Mutating a minibinder against a universal stress protein

A tryptophan sits in a short helical stretch of the target, a universal stress protein from Oxalobacteraceae. The site around it includes several arginines and a loop rich in leucine and valine. The binder is a 75-residue miniprotein with both strands and helices. All structures and effects described here come from modelling, and none has been checked by experiment.

Target sequence, possibly one domain of the protein: MSDMTNMNDFSRAGGGAPLHLLIPVDATERSRWAIRYALQQHRAGTPLRVSLLFVAVPPDEWRILRYKSEDDLLRFQSARGKLLMDDAARELQEAGIDVEYLMREGDVAFHIIDMAEQCGCDAIVMPVPYPRLVKLLSVDVAREVLRRQRSVPMISVGADGVPVAM

Starting binder: SEYGVNLRVDAWEEDGEYVLFVYGKGSPEQLKRLLENPKFVEDLVEYLKEDFKMSEKDARKAIENLREDVKEELQ

Computed backbone of the complex, before any changes:
Amino acid sequence: MSDMTNMNDFSRAGGGAPLHLLIPVDATERSRWAIRYALQQHRAGTPLRVSLLFVAVPPDEWRILRYKSEDDLLRFQSARGKLLMDDAARELQEAGIDVEYLMREGDVAFHIIDMAEQCGCDAIVMPVPYPRLVKLLSVDVAREVLRRQRSVPMISVGADGVPVAM
Amino acid sequence: SEYGVNLRVDAWEEDGEYVLFVYGKGSPEQLKRLLENPKFVEDLVEYLKEDFKMSEKDARKAIENLREDVKEELQ
């Protein structure tokens, strides 16, 4: 395809191919900041396609205690992931934005980066990393994606969905 | 972390209550001891209120549910 037929670069606010965003979803309020970004881009006239991604974390030695097996846990997480993505998608779909669901299992930051590349996404949109590590958390997924990102850039957003310079 | 463990906490609403999922290197016995530590519990309450927008009441109920889950795992 020639550069002249790829309208993404010229007319992202117009009739070219849509800007393709990868938005990881979890149960936190912070994960919804990226949805606000997408809605704002849409209201500004940018044609969009959104891939929502849920990454099921496989069991390890310190895990959810309600389930007797790895298979039970993964089935629960898969059903939960779909419900979380349904909830995240609601406002996007009401706005007429094209939304697809993606699900992976494993290392969260790795799969976010890998899926963005496999799908040819233009950007990963995530909440800005915590300014410092939370006492309970030693790993901030957004910070890991930012540190490990390869070809698909990460857009960090604040609570209002507005990009924050990194 | 301050508590000598690396963990990730996630929450899910089920039947009008929150269920906590804890991931990381460790054992249910270690988690039991952390949940008996009042400082850890208060830090966890603050995290649940901030990141999951739980009320204090809901956060403390979720922590009690986690304690029950740990007891069941240790049986």
């Amino acid at each position: 395809m020639s550069d002249m037929t790829n309208m993404n670069d010229f007319s992202r606010a117009g009739g070219g191919a849509p800007l393709h965003l990868l938005i990881p979803v979890d149960a936190t309020e912070r994960s919804r900041w990226a949805i606000r970004y997408a809605l704002q881009q849409h209201r500004a006239g940018t044609p969009l396609r959104v891939s929502l991604l849920f990454v099921a974390v496989p069991p390890d030695e310190w895990r959810i205690l309600r389930y007797k097996s790895e298979d039970d846990l993964l089935r629960f997480q898969s059903a939960r992931g779909k419900l979380l993505m349904d909830d995240a998608a609601r406002e996007l779909q009401e706005a007429g934005i094209d939304v697809e669901y993606l699900m992976r299992e494993g290392d969260v930051a790795f799969h976010i980066i890998d899926m963005a590349e496999q799908c040819g996404c233009d950007a990963i949109v995530m909440p800005v990393p915590y300014p410092r590590l939370v006492k309970l958390l030693s790993v901030d997924v957004a910070r890991e994606v930012l540190r490990r990102q390869r070809s698909v850039p990460m857009i960090s957003v604040g609570a209002d969905g507005v990009p924050v310079a990194m | 972390s301050e508590y000598g463990v690396n963990l990730r906490v996630d929450a899910w609403e089920e039947d009008g209550e929150y269920v906590l999922f804890v991931y990381g290197k460790g054992s249910p016995e270690q988690l039991k001891r952390l949940l008996e530590n009042p400082k850890f519990v208060e830090d966890l309450v603050e995290y649940l209120k901030e990141d999951f927008k739980m009320s204090e009441k809901d956060a403390r109920k979720a922590i009690e549910n986690l304690r029950e889950d740990v007891k069941e795992e240790l049986q």

In the starting model, the binder's strands lie against target Trp62, Phe76 and Arg80. Its second helix runs along the target loop from Tyr130 to Leu137 and ends beside target Ala27, Thr28 and Glu29. Every mutation is in the binder, and each mutant is compared with the template, the best design so far.

Val19→Met/Phe40→Glu/Phe52→Leu has a neutral predicted effect. Met19, on the second strand, still touches target Arg66, and Leu52, on the second helix, keeps the contacts with target Ala27 and Thr28. Position 40 exchanges packing on target Leu136 for a salt bridge to Lys135, possibly an even trade.

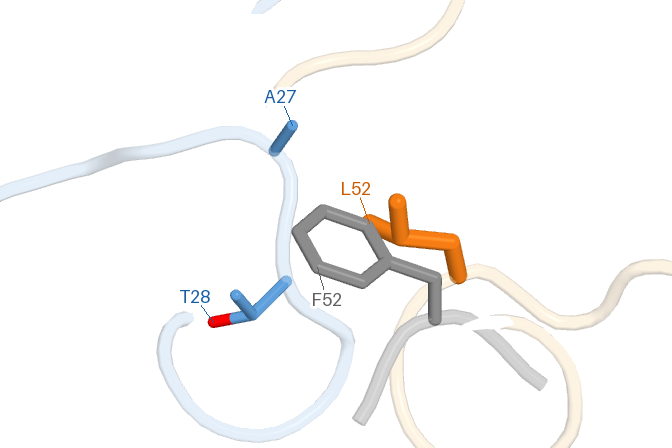
Phe52→Leu beside target Ala27 and Thr28, with the old side chain gray, the new one orange and target residues blue. Throughout, dashed lines are the polar contacts of just the one model drawn; the discussion ignores those that don't recur across predictions.

Ser1→Asp/Ala11→Pro/Leu44→Glu is predicted to bind about as well as the template. The binder's first residue loses its hold on target Leu136, and Pro11 remains marginal. On the second helix, Glu44 gives up packing on target Leu136 but rests on Leu137 and hydrogen-bonds to its backbone.

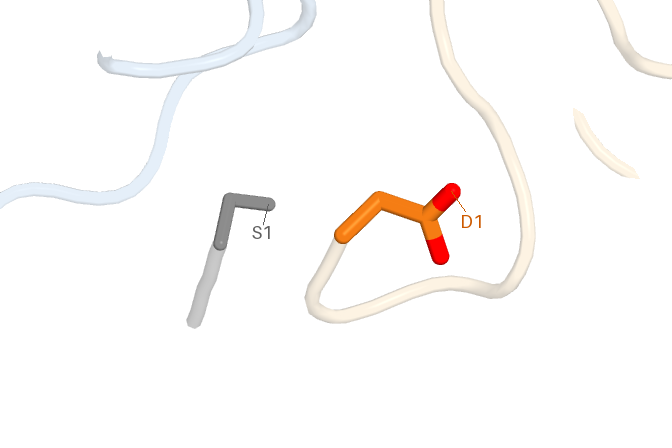
Ser1→Asp, with the old binder laid onto the new pose and no target residue close enough to draw.

With Leu7→Phe/Gly24→Asn/Glu73→Asp, predicted binding is essentially unchanged. Position 7 on the first strand stops packing on target Trp62, and loop position 24 loses its backbone hydrogen bond to the same residue. New salt bridges from the third helix, Asp73 to target Arg63 and Asp69 to target Arg66, may compensate.

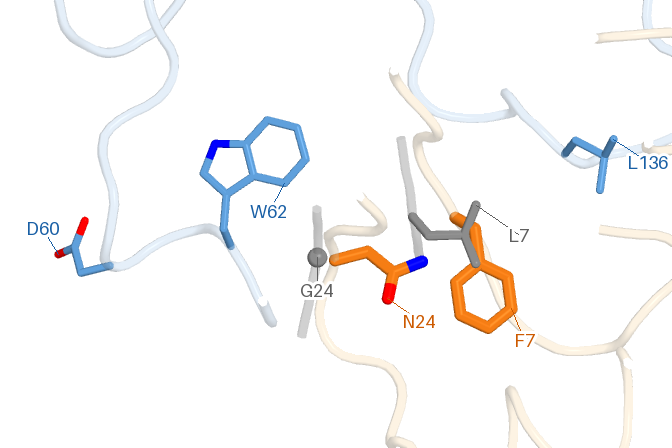
Leu7→Phe and Gly24→Asn with target Asp60, Trp62 and Leu136.

Glu14→Leu/Phe40→Leu/Tyr47→Phe also makes little predicted difference. Leu14 cannot form the first strand's salt bridge to target Arg66, though binder Asp69 picks one up. Leu40 still covers target Leu136, while the ring at 47 moves from target Leu136 and Leu137 to Tyr130.

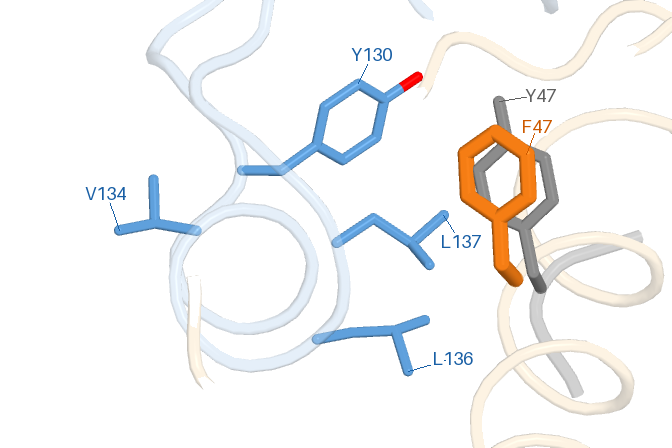
Tyr47→Phe among target Tyr130, Val134, Leu136 and Leu137.

The predicted effect of Ala11→Glu/Asp51→Pro/Phe52→Thr is negative, and the mutant has no reliable docked position. In the template, Asp51 hydrogen-bonds to target Tyr130 and, backbone to backbone, to Glu29, while Phe52 covers target Ala27 and Thr28. Proline lacks both a carboxylate and a backbone NH, and threonine offers less nonpolar surface. Either could unseat this helix end, though Glu11 may contribute too.

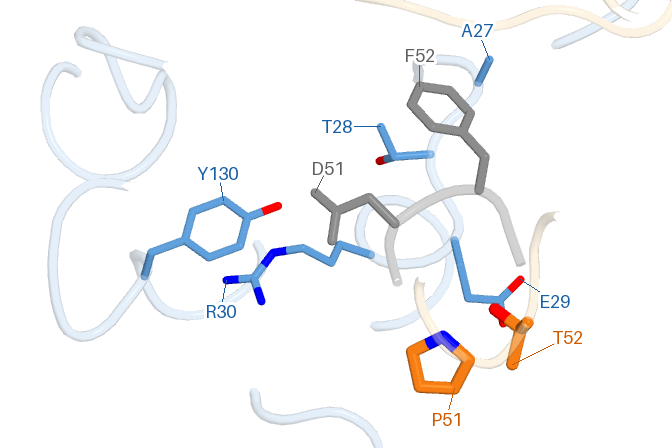
Asp51→Pro and Phe52→Thr laid onto the earlier pose, near target Ala27, Thr28, Glu29, Arg30 and Tyr130.

Phe21→Tyr leaves the prediction where it was. This second-strand ring lies against target Phe76 before and after, and the added hydroxyl finds no evident partner.

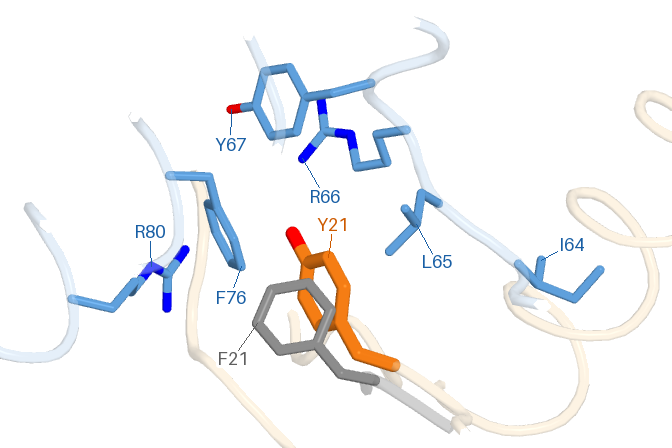
Phe21→Tyr near target Leu65, Tyr67, Phe76 and Arg80.

Phe21→Met is predicted to bind far better and becomes the template. Met21 keeps the contact with target Phe76 and also reaches Leu65. A flexible nonpolar chain probably fits here more easily than either rigid ring. The first strand also gains contacts, with Arg8 meeting target Val57 and the Ala11 backbone bonding to target Arg80, while binder Val19 leaves target Arg66.

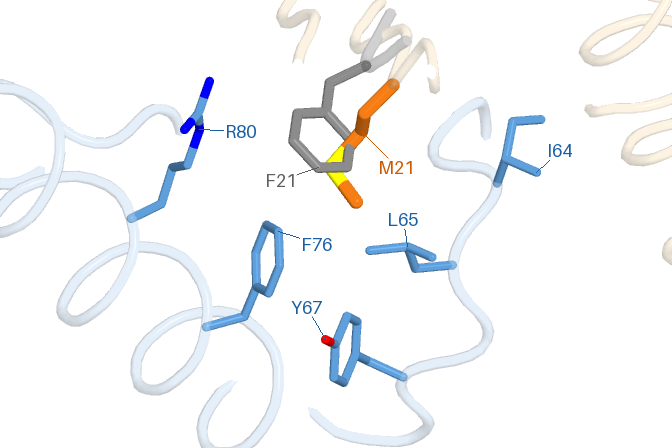
Phe21→Met near target Ile64, Leu65, Tyr67 and Phe76.

For Val19→Ile, the predicted effect is negligible. The longer side chain restores the second strand's contact with target Arg66, which apparently matters little.

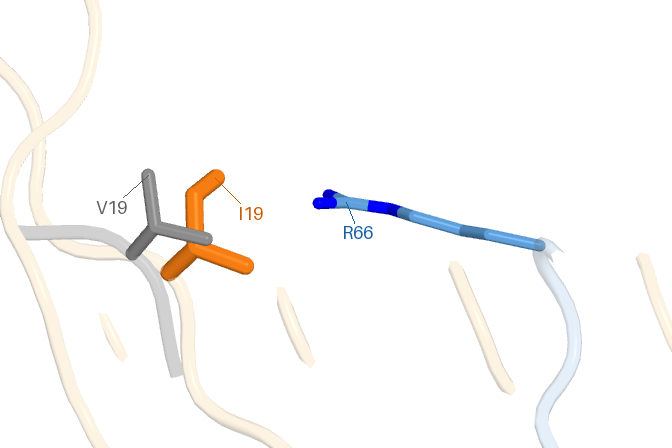
Val19→Ile beside target Arg66.

Trp12→Glu/Pro28→Tyr/Glu73→Asn has a strongly negative predicted effect, with no dependable pose. In the template, Pro28 and Glu73 contribute little contact, whereas Trp12 on the first strand lies against target Phe76 and Arg80. An indole suits both an aromatic ring and an arginine's flat face, so its loss is the likeliest cause, although it is not isolated.

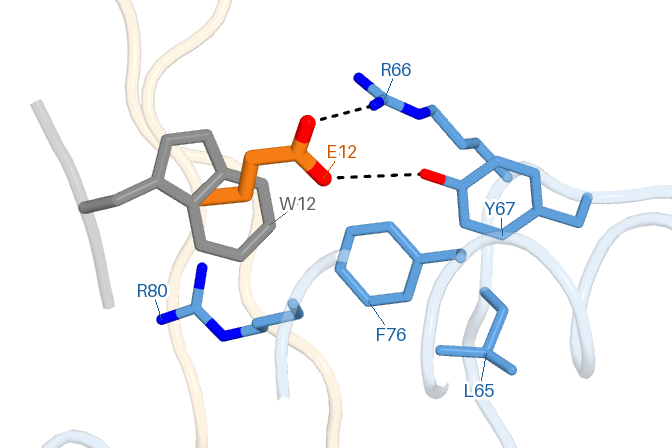
Trp12→Glu near target Arg66, Tyr67, Phe76 and Arg80.

Trp12→Asn/Val22→Phe/Pro28→Ser is predicted to bind worse. Asn12 still touches target Phe76 and Arg80, even hydrogen-bonding to the arginine, but offers much less surface. Position 22 swaps packing on target Trp62 for a backbone bond to Arg63, and binder Leu31 also leaves the tryptophan. Ser28 only grazes the target. Thinner nonpolar coverage could explain the decline.

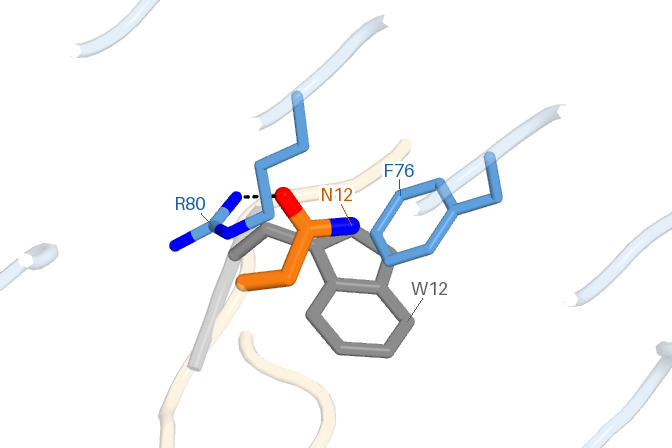
Trp12→Asn with target Phe76 and Arg80, the old binder laid onto the new pose.

The predicted effect of Glu2→Gln/Leu44→Asn is positive, and this mutant becomes the template. Position 2, in the opening loop, loses its contacts with target Lys135. Asn44 keeps leucine's packing on target Leu136, adds Leu137, and hydrogen-bonds to the backbone of Lys135 and Leu137. An amide can both donate and accept hydrogen bonds, which may suit this loop better than leucine or the earlier glutamate.

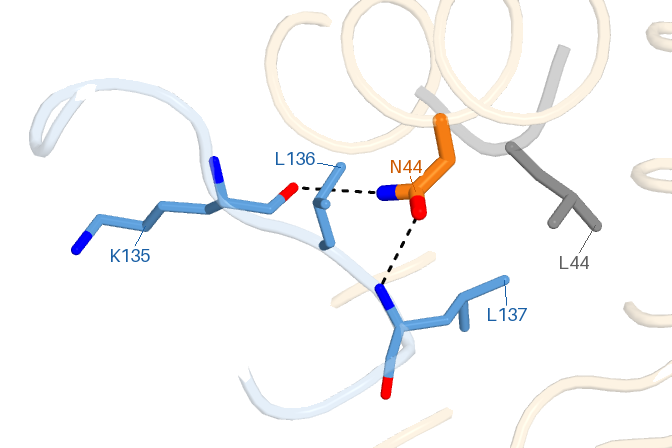
Leu44→Asn against target Lys135, Leu136 and Leu137.

Phe52→Leu/Asp69→Arg is predicted to bind much worse. Leu52 retains the contacts with target Ala27 and Thr28, as it did in an earlier neutral mutant, so suspicion falls on Arg69. This third-helix position gains contacts with target Ile64 and the Leu65 backbone, which do not explain the decline. Positive charge near target Arg63 and Arg66 might.

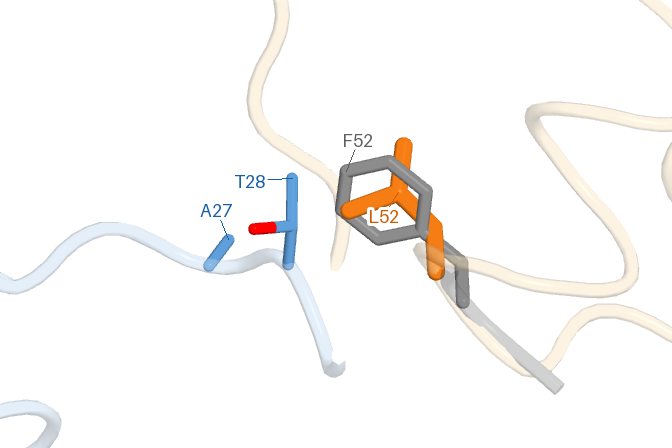
Phe52→Leu beside target Ala27 and Thr28.

Arg8→Tyr/Ser27→Thr/Val70→Tyr is predicted to bind better and is carried forward as the template. Arg8 touches target Val57 and hydrogen-bonds to the Val55 backbone; Tyr8 gives up that bond but nestles among target Val57, Val108, Val139 and Val141. Thr27 stays peripheral, and position 70 loses contact with target Trp62. The ring's fit to the valine cluster is the most plausible source of the gain, though it is not tested alone.

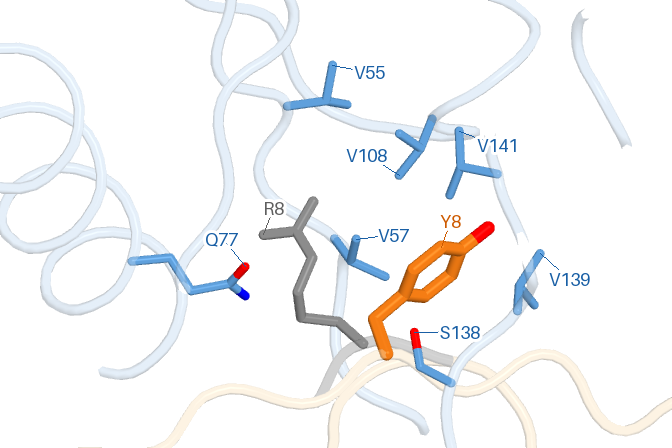
Arg8→Tyr among target Val57, Val108, Val139 and Val141.

For Ala11→Gly/Leu66→Ile/Glu72→Asn, the predicted effect is negative, even though the Gly11 backbone bonds to target Arg80. On the third helix, Ile66 only brushes target Leu137, where leucine packs, and Asn72 loses a faint contact with target Arg66. Glycine may also loosen the first strand.

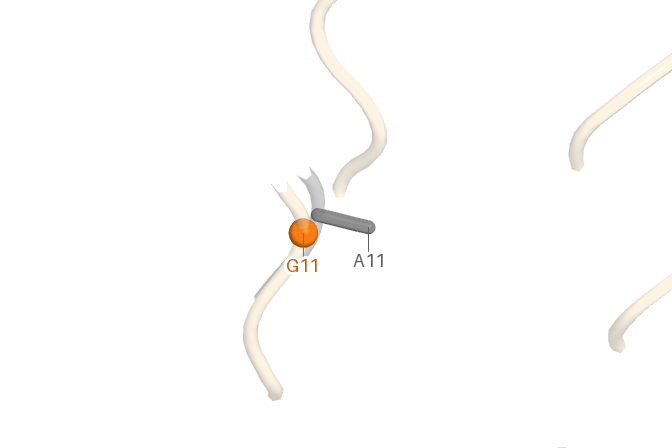
Ala11→Gly, with no target residue close enough to draw.

Lys39→Arg/Leu66→Ile is likewise predicted to bind worse. Arg39, on the second helix, loses lysine's hydrogen bond to the backbone of target Leu133, and Ile66 falls away from target Leu137. Isoleucine at 66 is common to this mutant and the previous one, so its branching near the backbone may fit the helix poorly.

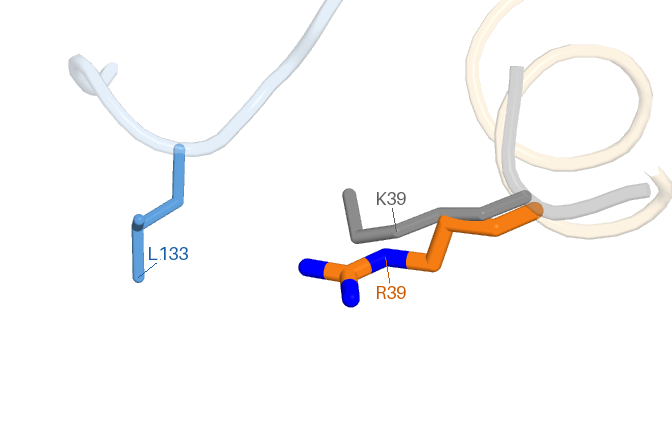
Lys39→Arg beside target Leu133.

Lys39→Thr/Phe40→Val/Glu73→Asp yields no appreciable change in predicted binding. The bond to target Leu133 disappears again, the smaller Val40 keeps target Lys135 but not Leu136 or Leu137, and binder Leu66 also leaves Leu137. None of those contacts seems indispensable. Asp73 gains a salt bridge to target Arg66 and binder Leu34 reaches target Leu137, perhaps offsetting the losses.

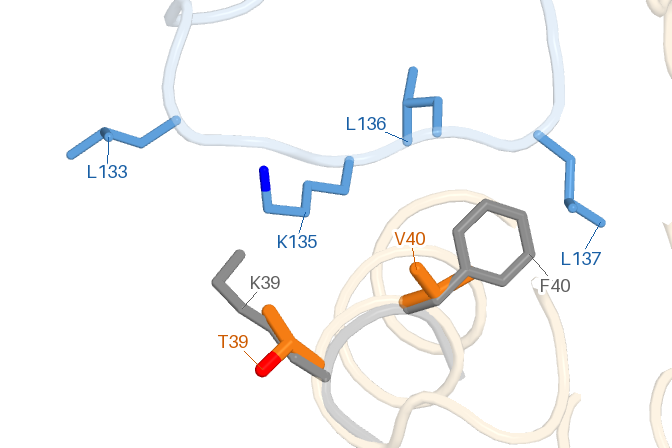
Phe40→Val and Lys39→Thr along target Leu133, Lys135, Leu136 and Leu137.

The reversion Gln2→Glu has a neutral predicted effect, despite turning a glancing contact with target Lys135 into a salt bridge. Charge pairing from a terminal loop seems to add little, and the result suggests that Asn44 accounts for the gain when positions 2 and 44 change together.

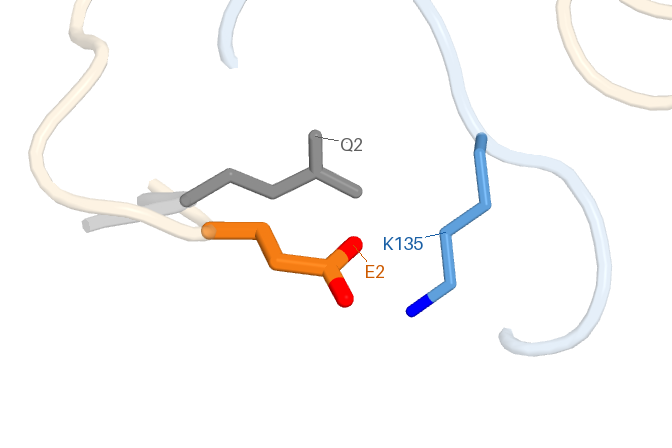
Gln2→Glu beside target Lys135.

Asp51→Trp alone is predicted to bind far worse, and the model cannot place the binder with confidence. Asp51 rests on target Thr28 and hydrogen-bonds to Tyr130 and the backbone of Glu29 and Arg30. A bulky indole probably crowds this polar spot and cannot replace the carboxylate, consistent with the decline of the mutant carrying proline here.

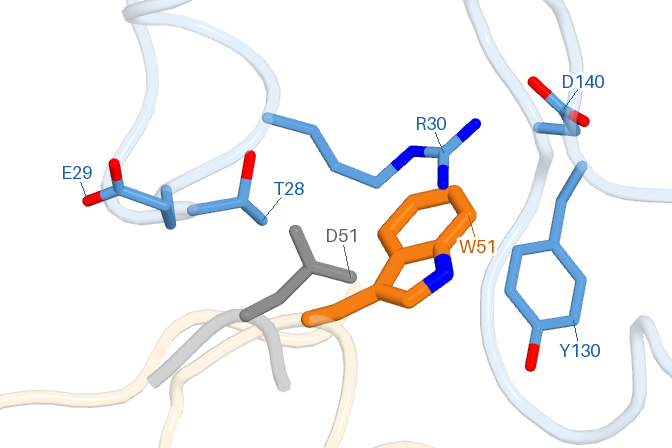
Asp51→Trp near target Thr28, Glu29, Arg30, Tyr130 and Asp140.

The best design overall carries Glu2→Gln/Arg8→Tyr/Phe21→Met/Ser27→Thr/Leu44→Asn/Val70→Tyr. It is predicted to bind far better than the starting binder, with a confidently modelled interface.

Final binder: SQYGVNLYVDAWEEDGEYVLMVYGKGTPEQLKRLLENPKFVEDNVEYLKEDFKMSEKDARKAIENLREDYKEELQ

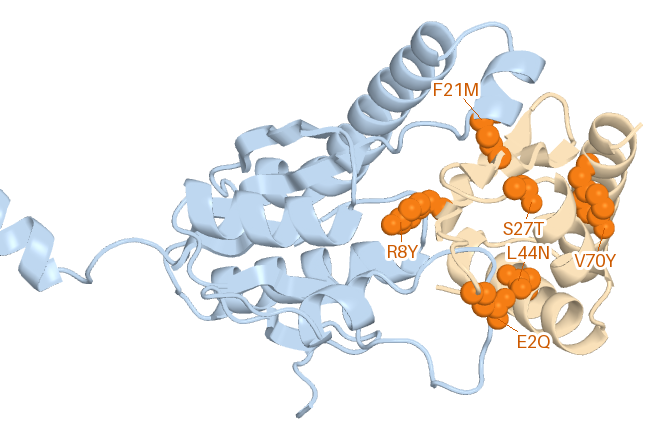
The final complex, with the target pale blue, the binder pale orange and side chains that differ from the start as orange spheres.

On the binder's strands, the predictions favor an aromatic ring at 8 for the target's valine cluster, tryptophan at 12 against target Phe76 and Arg80, and methionine over an aromatic at 21. Met21 gives the clearest single gain, although it has no steady target contact in the final model. On the second helix, they favor asparagine at 44 for the backbone of target Lys135 and Leu137, aspartate at 51 for target Glu29, Arg30 and Tyr130, and a nonpolar residue at 52 over target Ala27 and Thr28. On the third, they lean toward leucine at 66 and an acid at 69, facing target Arg66.

Binder positions 2, 19 and 40 appear tolerant, and extra peripheral salt bridges bring no evident predicted benefit. The models argue most firmly against bulk at 51 and, on evidence from combined mutations, against proline there, smaller polar residues at 12, isoleucine at 66 and arginine at 69.